Designing a minibinder for a DUF3617 family protein

The starting design is a 69-residue minibinder that lays two helices against its target, a DUF3617 family protein from a Betaproteobacteria bacterium. Helix 2 supplies most of the interface, crossing a largely nonpolar surface of strands and loops, while helix 1 rests mainly on the loops alongside. Nothing here is measured in a laboratory: every structure and binding outcome is a computed prediction.

Target sequence: MPQVRLGLLVLGLAASPFAVAQTDIRPGLWDMSVEFSVPADPAFKQPAISRPQCLTAADARDPSRLLAEMSVPGATGCAISGKTASSGHLEFEVKCEGIFAIGGHGSVDYTPDALHGTVNLDFSLGDPKAAKRTGSVSRIAARRVGDC

Starting binder sequence: NLEEEKKEYEEYLRFVQSLIKEIKKEIKKYEKENQPFVVMLKRFLLWFLEKLEKEAKEEIKELEEEIKQ

Predicted complex (target, then binder):
């Protein structure tokens, strides 16, 4: 029984559990843009903010953490779950613990060189009568512009 | 009772006001560090906290009026 067949079976096994959210997004330097809005208060709308972001190979295969971090910059205790990626579409859930309880859902369309989507978030803070809540929408648009 | 409820709201108001002070300092810091994404989120949280501050003050006022009656 040749050892070469066993090596090929190992490679096959390593490939099969990759129903994890993986994309064909290219690593490199991306121009990332976020527009932040509050549906309950349309006057709060901010101009879109852009910055360069270096996507590593790991970031490109699964950008959900980076996209969540762009929507809640500086939040800690965040967990990403419910990830799916297929046919140029990525979805994920996010929850962050802290002074504000944060929960949300991301929905993003992508190609190797571009992505567009939203992260919808709910924020809550305790109050003597009942928890107070508000929501936000982060619209994310990004395009690969080169190498890091 | 109403007096205990008012005291709970006064403690909550002080807590919210301390968060407002802290987040205003953080906004100034991150503006100087040129971190606009962090500033954007903190301005949103400031807006939310200021709304909560206003609502707590109104609740305290209503409780004061009920106690007088």
């Amino acid at each position: 029984m040749p050892q070469v067949r066993l090596g090929l079976l190992v490679l096959g096994l390593a490939a099969s559990p990759f129903a994890v959210a993986q994309t064909d997004i290219r690593p490199g330097l991306w121009d990332m843009s976020v527009e932040f809005s509050v549906p309950a208060d349309p006057a709060f709308k901010q101009p879109a903010i852009s910055r360069p972001q270096c996507l590593t190979a790991a970031d490109a295969r699964d950008p959900s953490r980076l996209l969540a971090e762009m929507s809640v910059p500086g939040a800690t205790g965040c967990a990403i779950s419910g990830k799916t990626a297929s046919s140029g579409h990525l979805e994920f859930e996010v929850k962050c613990e802290g002074i504000f309880a944060i929960g949300g859902h991301g929905s993003v369309d992508y190609t190797p060189d571009a992505l567009h989507g939203t992260v919808n978030l709910d924020f809550s803070l305790g109050d003597p009568k009942a928890a107070k809540r508000t929501g936000s929408v982060s619209r994310i648009a990004a395009r690969r512009v080169g190498d890091c | 009772n109403l007096e205990e409820e008012k005291k709970e709201y006064e403690e909550y108001l002080r807590f919210v006001q301390s968060l407002i002070k802290e987040i205003k300092k953080e906004i100034k810091k991150y503006e100087k560090e040129n971190q606009p994404f962090v500033v954007m989120l903190k301005r949103f949280l400031l807006w939310f906290l200021e709304k909560l501050e206003k609502e707590a003050k109104e609740e305290i006022k209503e409780l004061e009026e009920e106690i007088k009656q």

Each step makes one mutation in the parent, the best design so far, and is judged against that parent.

1. What is your call on F to K at position 48: keep, cut, or indifferent? Result: Cut; predicted binding is far worse. In the parent, F48 on helix 2 lies against the target's F100 and the strand residues K132, R133 and T134. With lysine, the binder cannot be placed reliably, so the new contacts are unknown. The likely problem is trading a well-packed ring for a charge that prefers water.

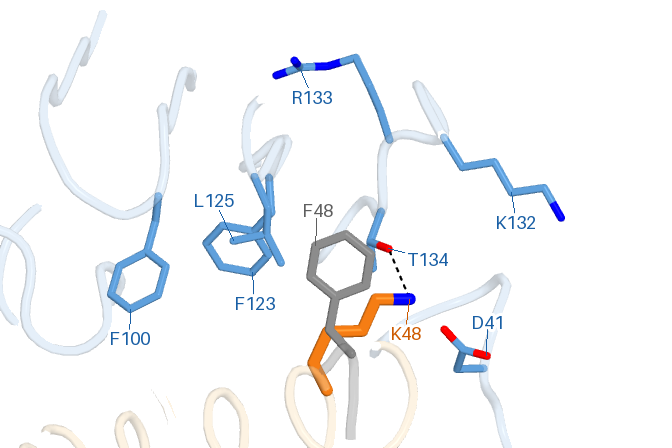
F to K at binder position 48, with the old side chain in gray, the new one in orange, and target residues including F100, K132 and T134 in blue. Dashes in these pictures mark polar contacts in a single prediction; only those that persist from model to model count as bonds in the text.

2. Imagine a binder that differs from the parent only by V to H at position 38. How would its affinity compare? Result: Higher predicted affinity, and this becomes the parent. Both side chains rest on the target's P73 from helix 2, so the local contacts do not explain the gain. A distant salt bridge appears between binder E5 and target K129, and it may contribute.

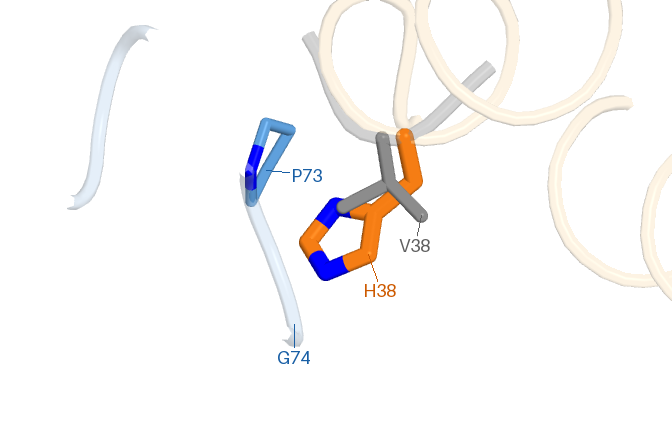
V to H at binder position 38, beside target P73 and G74.

3. How would you describe the impact of F to L at position 15? Result: Negative, by prediction, so F15 stays. Its ring extends from helix 1 to the target's L125, whereas leucine makes no lasting contact with the target. Leucine is also nonpolar, but it seems too short to span this gap.

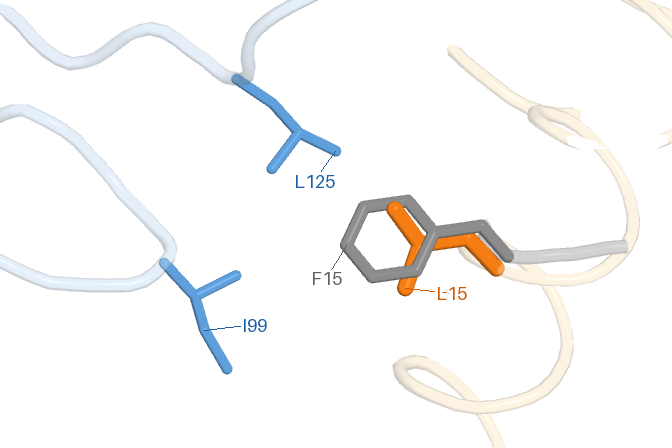
F to L at binder position 15, with target I99 and L125.

4. How would you characterise the binding outcome of F to W at position 48? Result: Improved modelled binding, and W48 joins H38 in the parent. Tryptophan retains the contacts with target F100, K132, R133 and T134 and adds F123, S124 and L125. Binder L19 also gains target L125, while binder L52 loses it and binder W47 leaves target T134. Together with the lysine result, this suggests a site that rewards a broad aromatic surface.

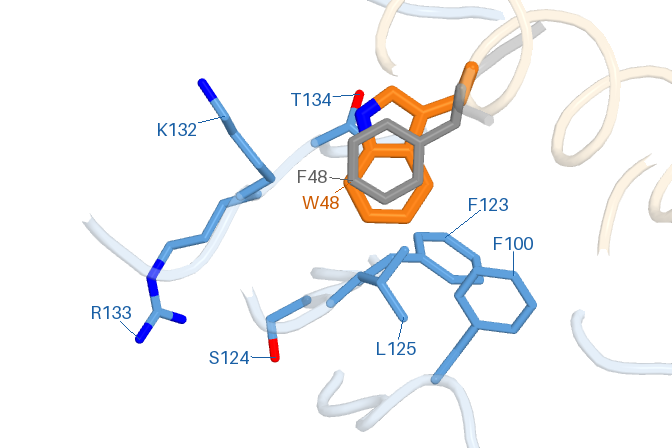
F to W at binder position 48, among target F100, F123 to L125 and K132 to T134.

5. If we swap F to E at position 37, does the binder hold on any differently? Result: Yes, it is predicted to hold far less well, and the mutation is dropped. F37, early in helix 2, covers target V34, I49, R51, M70 and P73. Glutamate only grazes I49, R51 and P73. Binder P36 also loses target I49, and binder F44 loses target F123, although binder Y9 gains a hydrogen bond to target D127. This mostly oily patch probably tolerates a carboxylate poorly, even with an arginine nearby.

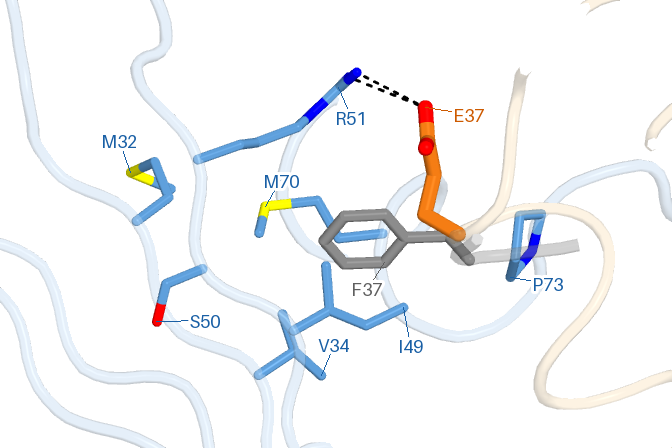
F to E at binder position 37, with target V34, I49, R51, M70 and P73.

6. Keep, cut, or indifferent: what do you make of L to V at position 19? Result: Cut; computed binding worsens. From helix 1, L19 touches both I99 and L125 of the target. Valine, one carbon shorter, reaches only I99, and the lost span plausibly accounts for the decline.

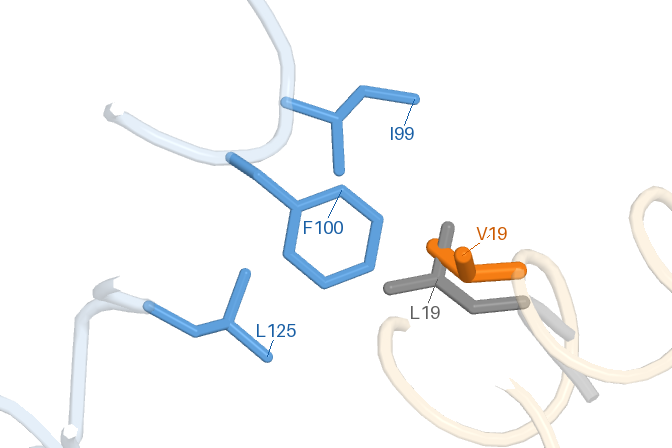
L to V at binder position 19, near target I99, F100 and L125.

7. Picture the parent with only L to R at position 45 changed. How would its affinity compare? Result: Much lower predicted affinity, so L45 remains. In the middle of helix 2, leucine sits against the rings of target F100 and F123. Arginine keeps only F100 and brings a charge into nonpolar surroundings, where shedding its water is likely to be costly.

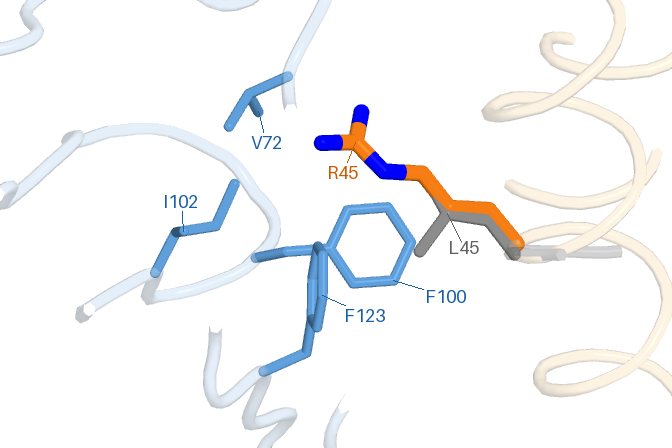
L to R at binder position 45, with target V72, F100, I102 and F123.

8. What impact would you expect from E to D at position 8? Result: Negligible in the prediction, and the parent keeps E8. Near the start of helix 1, glutamate leans on target P128. The shorter aspartate instead meets target K129 and forms a salt bridge. One loop contact appears to substitute for another, so a new salt bridge need not mean a gain.

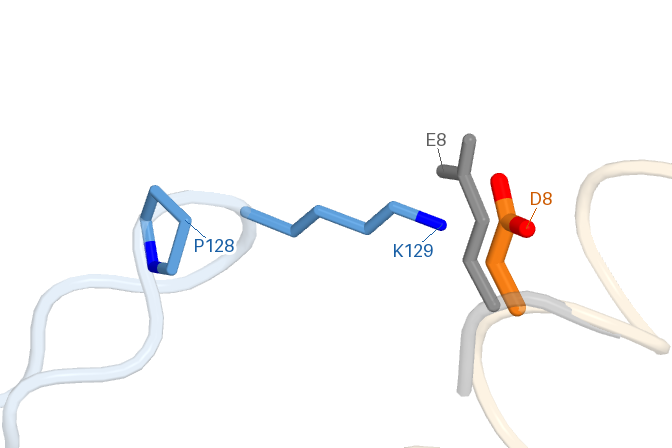
E to D at binder position 8, beside target P128 and K129.

9. What is the binding outcome of R to E at position 43? Result: Essentially unchanged modelled binding, so R43 stays. This helix 2 arginine only brushes the target's F44 and Q46, and glutamate only brushes Q46. Even a charge reversal seems to matter little when the side chain is so loosely engaged.

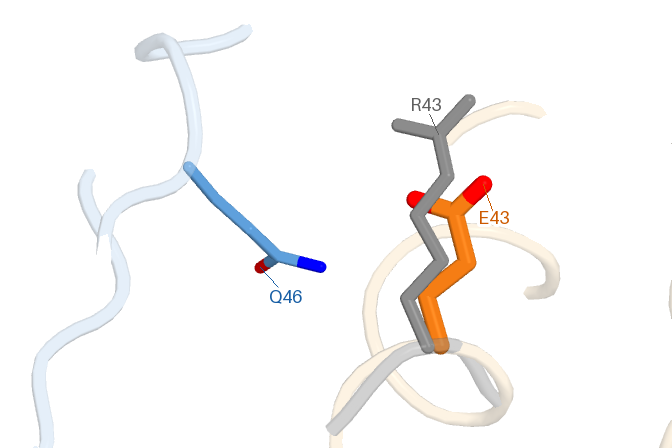
R to E at binder position 43, near target Q46.

10. With F to M at position 37, does the binder grip the target any differently? Result: Not really; the predicted hold is about the same, and F37 is retained. Methionine preserves the contacts with target V34, I49, M70 and P73, giving up only R51. Set beside the glutamate result, this suggests that the patch needs nonpolar bulk, with or without a ring.

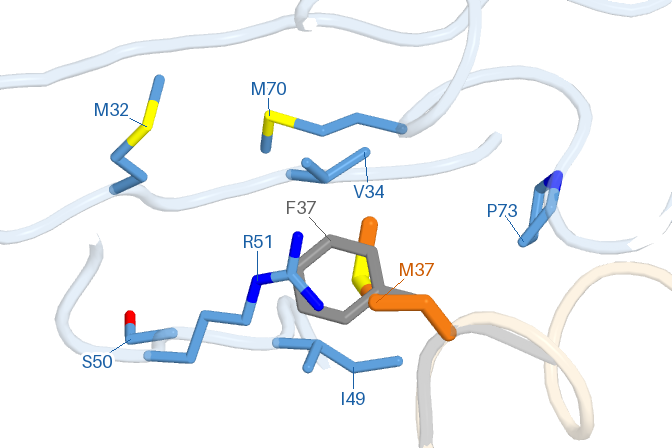
F to M at binder position 37, with target V34, I49, R51, M70 and P73.

11. What is your call on F to Y at position 44: keep, cut, or indifferent? Result: Cut; predicted binding falls sharply. The binder's F44, on helix 2, nestles among target F36, V38, F44, F123, T134 and S136. Tyrosine forms hydrogen bonds to target D41 and T134 but loses F123 and S136. Binder F37 also leaves target P73, and binder W48 leaves target F123 and S124. Accommodating the hydroxyl apparently disturbs more packing than its hydrogen bonds repay.

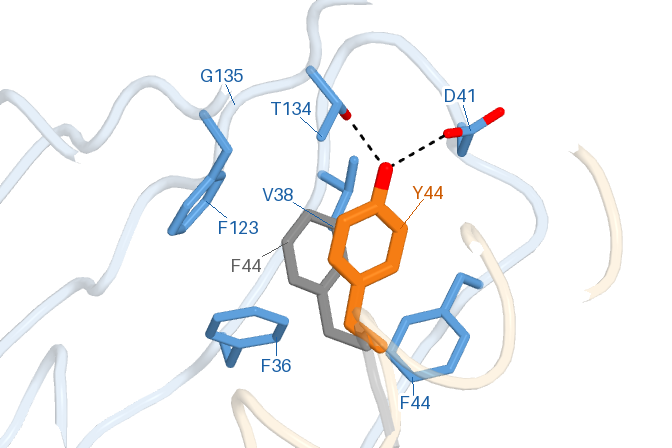
F to Y at binder position 44, among target F36, V38, D41, F44, F123 and T134.

12. Suppose the only difference from the parent is F to I at position 44. How does affinity compare? Result: Lower computed affinity, so phenylalanine stays. Isoleucine still meets target F36, V38, F44 and S136, but no longer F123 or T134. The setback is smaller than with tyrosine, perhaps because isoleucine underfills the site while leaving neighbouring contacts intact.

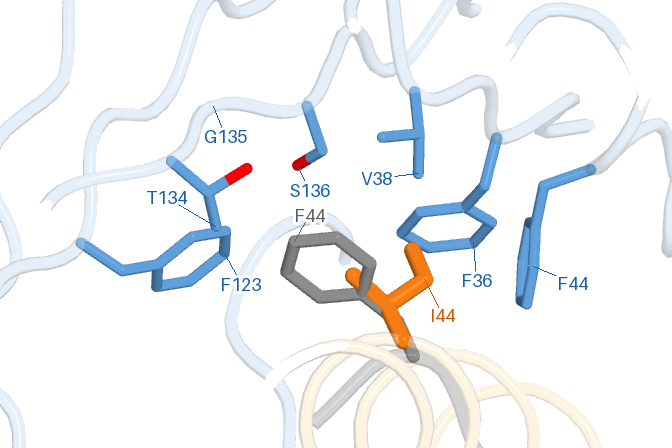
F to I at binder position 44, among target F36, V38, F44, F123, T134 and S136.

13. How would you describe the effect of L to I at position 45? Result: Negative, as modelled, and the parent stands. Like arginine, isoleucine keeps target F100 and loses F123, though the penalty is milder. It matches leucine in size and oiliness but branches closer to the backbone, so shape appears to matter here as well as chemistry.

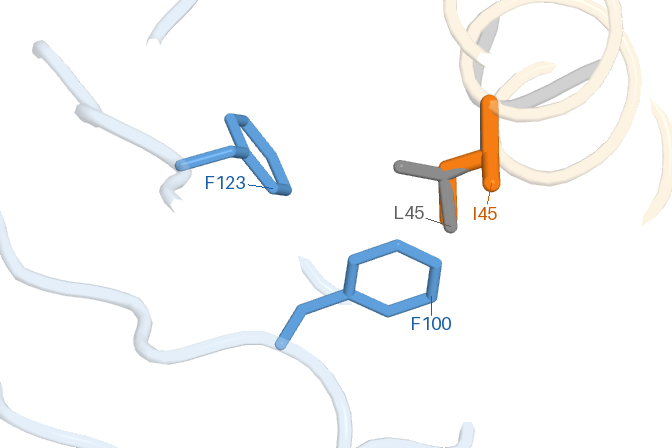
L to I at binder position 45, beside target F100 and F123.

14. How would you characterise binding after I to V at position 23? Result: About unchanged in the prediction, and I23 stays. This helix 1 isoleucine touches target F100, while valine has no persistent partner on the target. Binder E8 also slips off target P128. Neither contact seems to carry much weight.

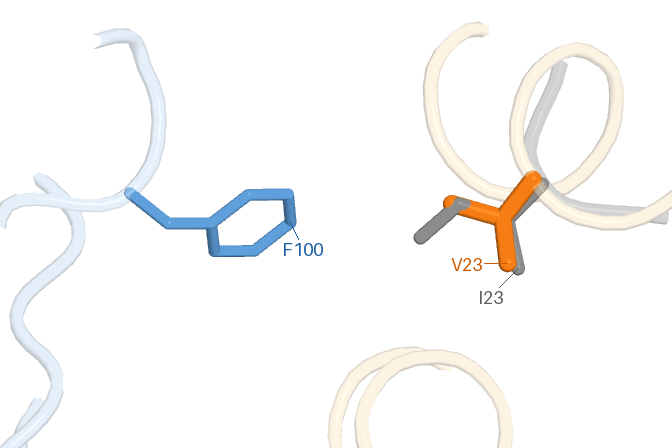
I to V at binder position 23, near target F100.

15. If we swap L to N at position 52, does the binder's hold change? Result: Yes, its predicted hold weakens, so L52 is kept. Both residues contact target K132 from the later part of helix 2, and the variant even gains a salt bridge from binder K51 to target D41. The contacts alone do not explain the loss. Leucine may better suit the nonpolar stem of the target's lysine, and it generally supports a helix better than asparagine.

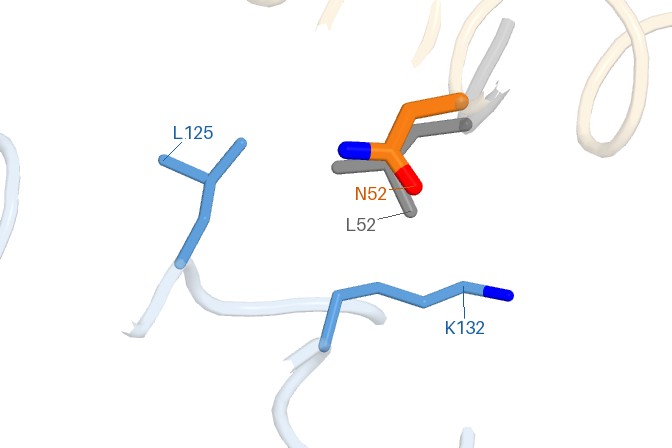
L to N at binder position 52, with target L125 and K132.

16. Keep, cut, or indifferent: where does Y to W at position 12 fall? Result: Keep; predicted binding improves, and W12 enters the parent. On helix 1, tyrosine lies along the target loop at G126, D127 and P128. Tryptophan maintains those contacts and extends to L125 and K132 on the flanking strands. The larger ring system probably helps by covering the loop and its base together.

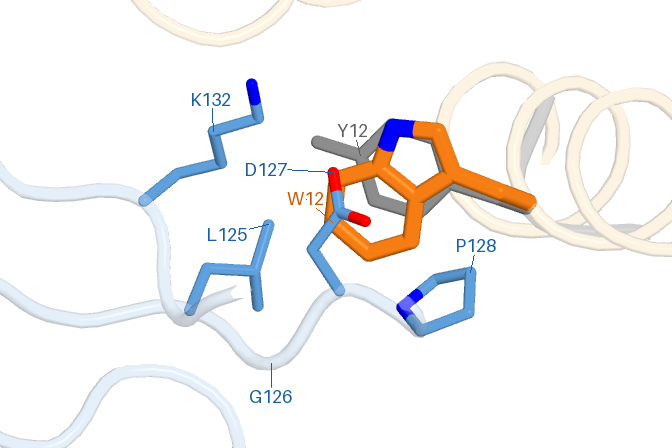
Y to W at binder position 12, with target L125 to P128 and K132.

17. Imagine the parent altered only by L to F at position 49. How would its affinity compare? Result: Lower expected affinity, so L49 stays. Leucine on helix 2 touches target F100, and phenylalanine adds target L125. However, binder E5 loses its packing and salt bridge with target K129, and binder E8 loses target P128. The extra bulk may shift how helix 1 sits, outweighing the local gain.

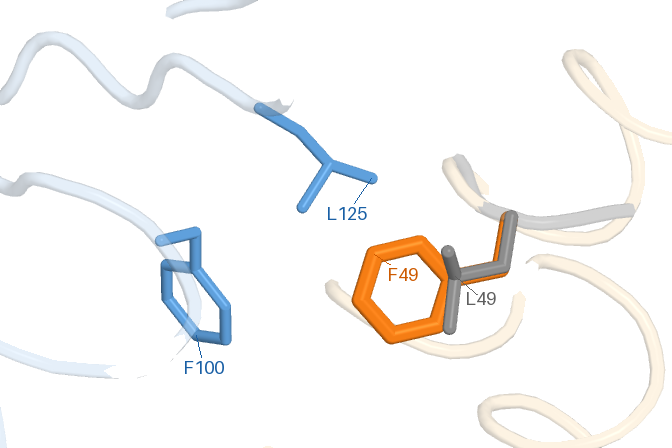
L to F at binder position 49, beside target F100 and L125.

The best design overall is the one from step 16, carrying V to H at position 38, F to W at position 48 and Y to W at position 12. It is predicted to bind far better than the starting design, and its interface is modelled with confidence.

Final binder sequence: NLEEEKKEYEEWLRFVQSLIKEIKKEIKKYEKENQPFHVMLKRFLLWWLEKLEKEAKEEIKELEEEIKQ

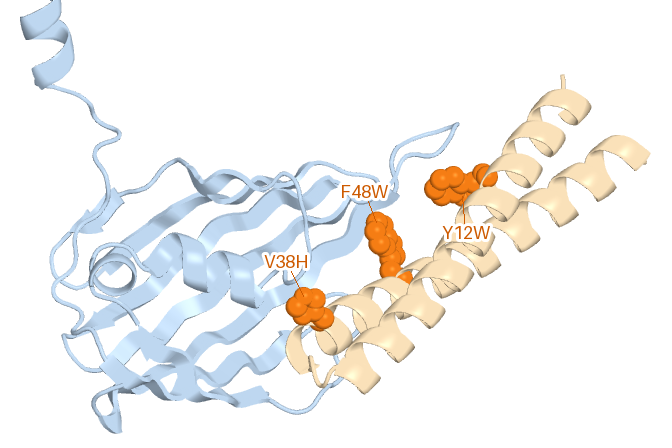
The final complex, with the target in pale blue, the binder in pale orange and the mutated side chains W12, H38 and W48 as orange spheres.

For this target, the predictions favor a closely fitted nonpolar face on helix 2. Binder position 37 needs nonpolar bulk, either phenylalanine or methionine, for the patch around target V34, I49 and M70. Of the residues tried, phenylalanine does best at 44, leucine at 45 and tryptophan at 48, and all of them reach target F123. Leucine is preferred at 49 and 52, and histidine over valine at 38, for less certain reasons.

On helix 1, the predictions favor side chains long enough to reach target L125: W12, F15 and L19. Binder positions 8, 23 and 43 tolerate the mutations tried. Above all, avoid charge at 37, 45 or 48 and an added hydroxyl at 44. Shortening 15 or 19 and enlarging 49 also carry predicted costs, so weigh any new contact against the packing it displaces.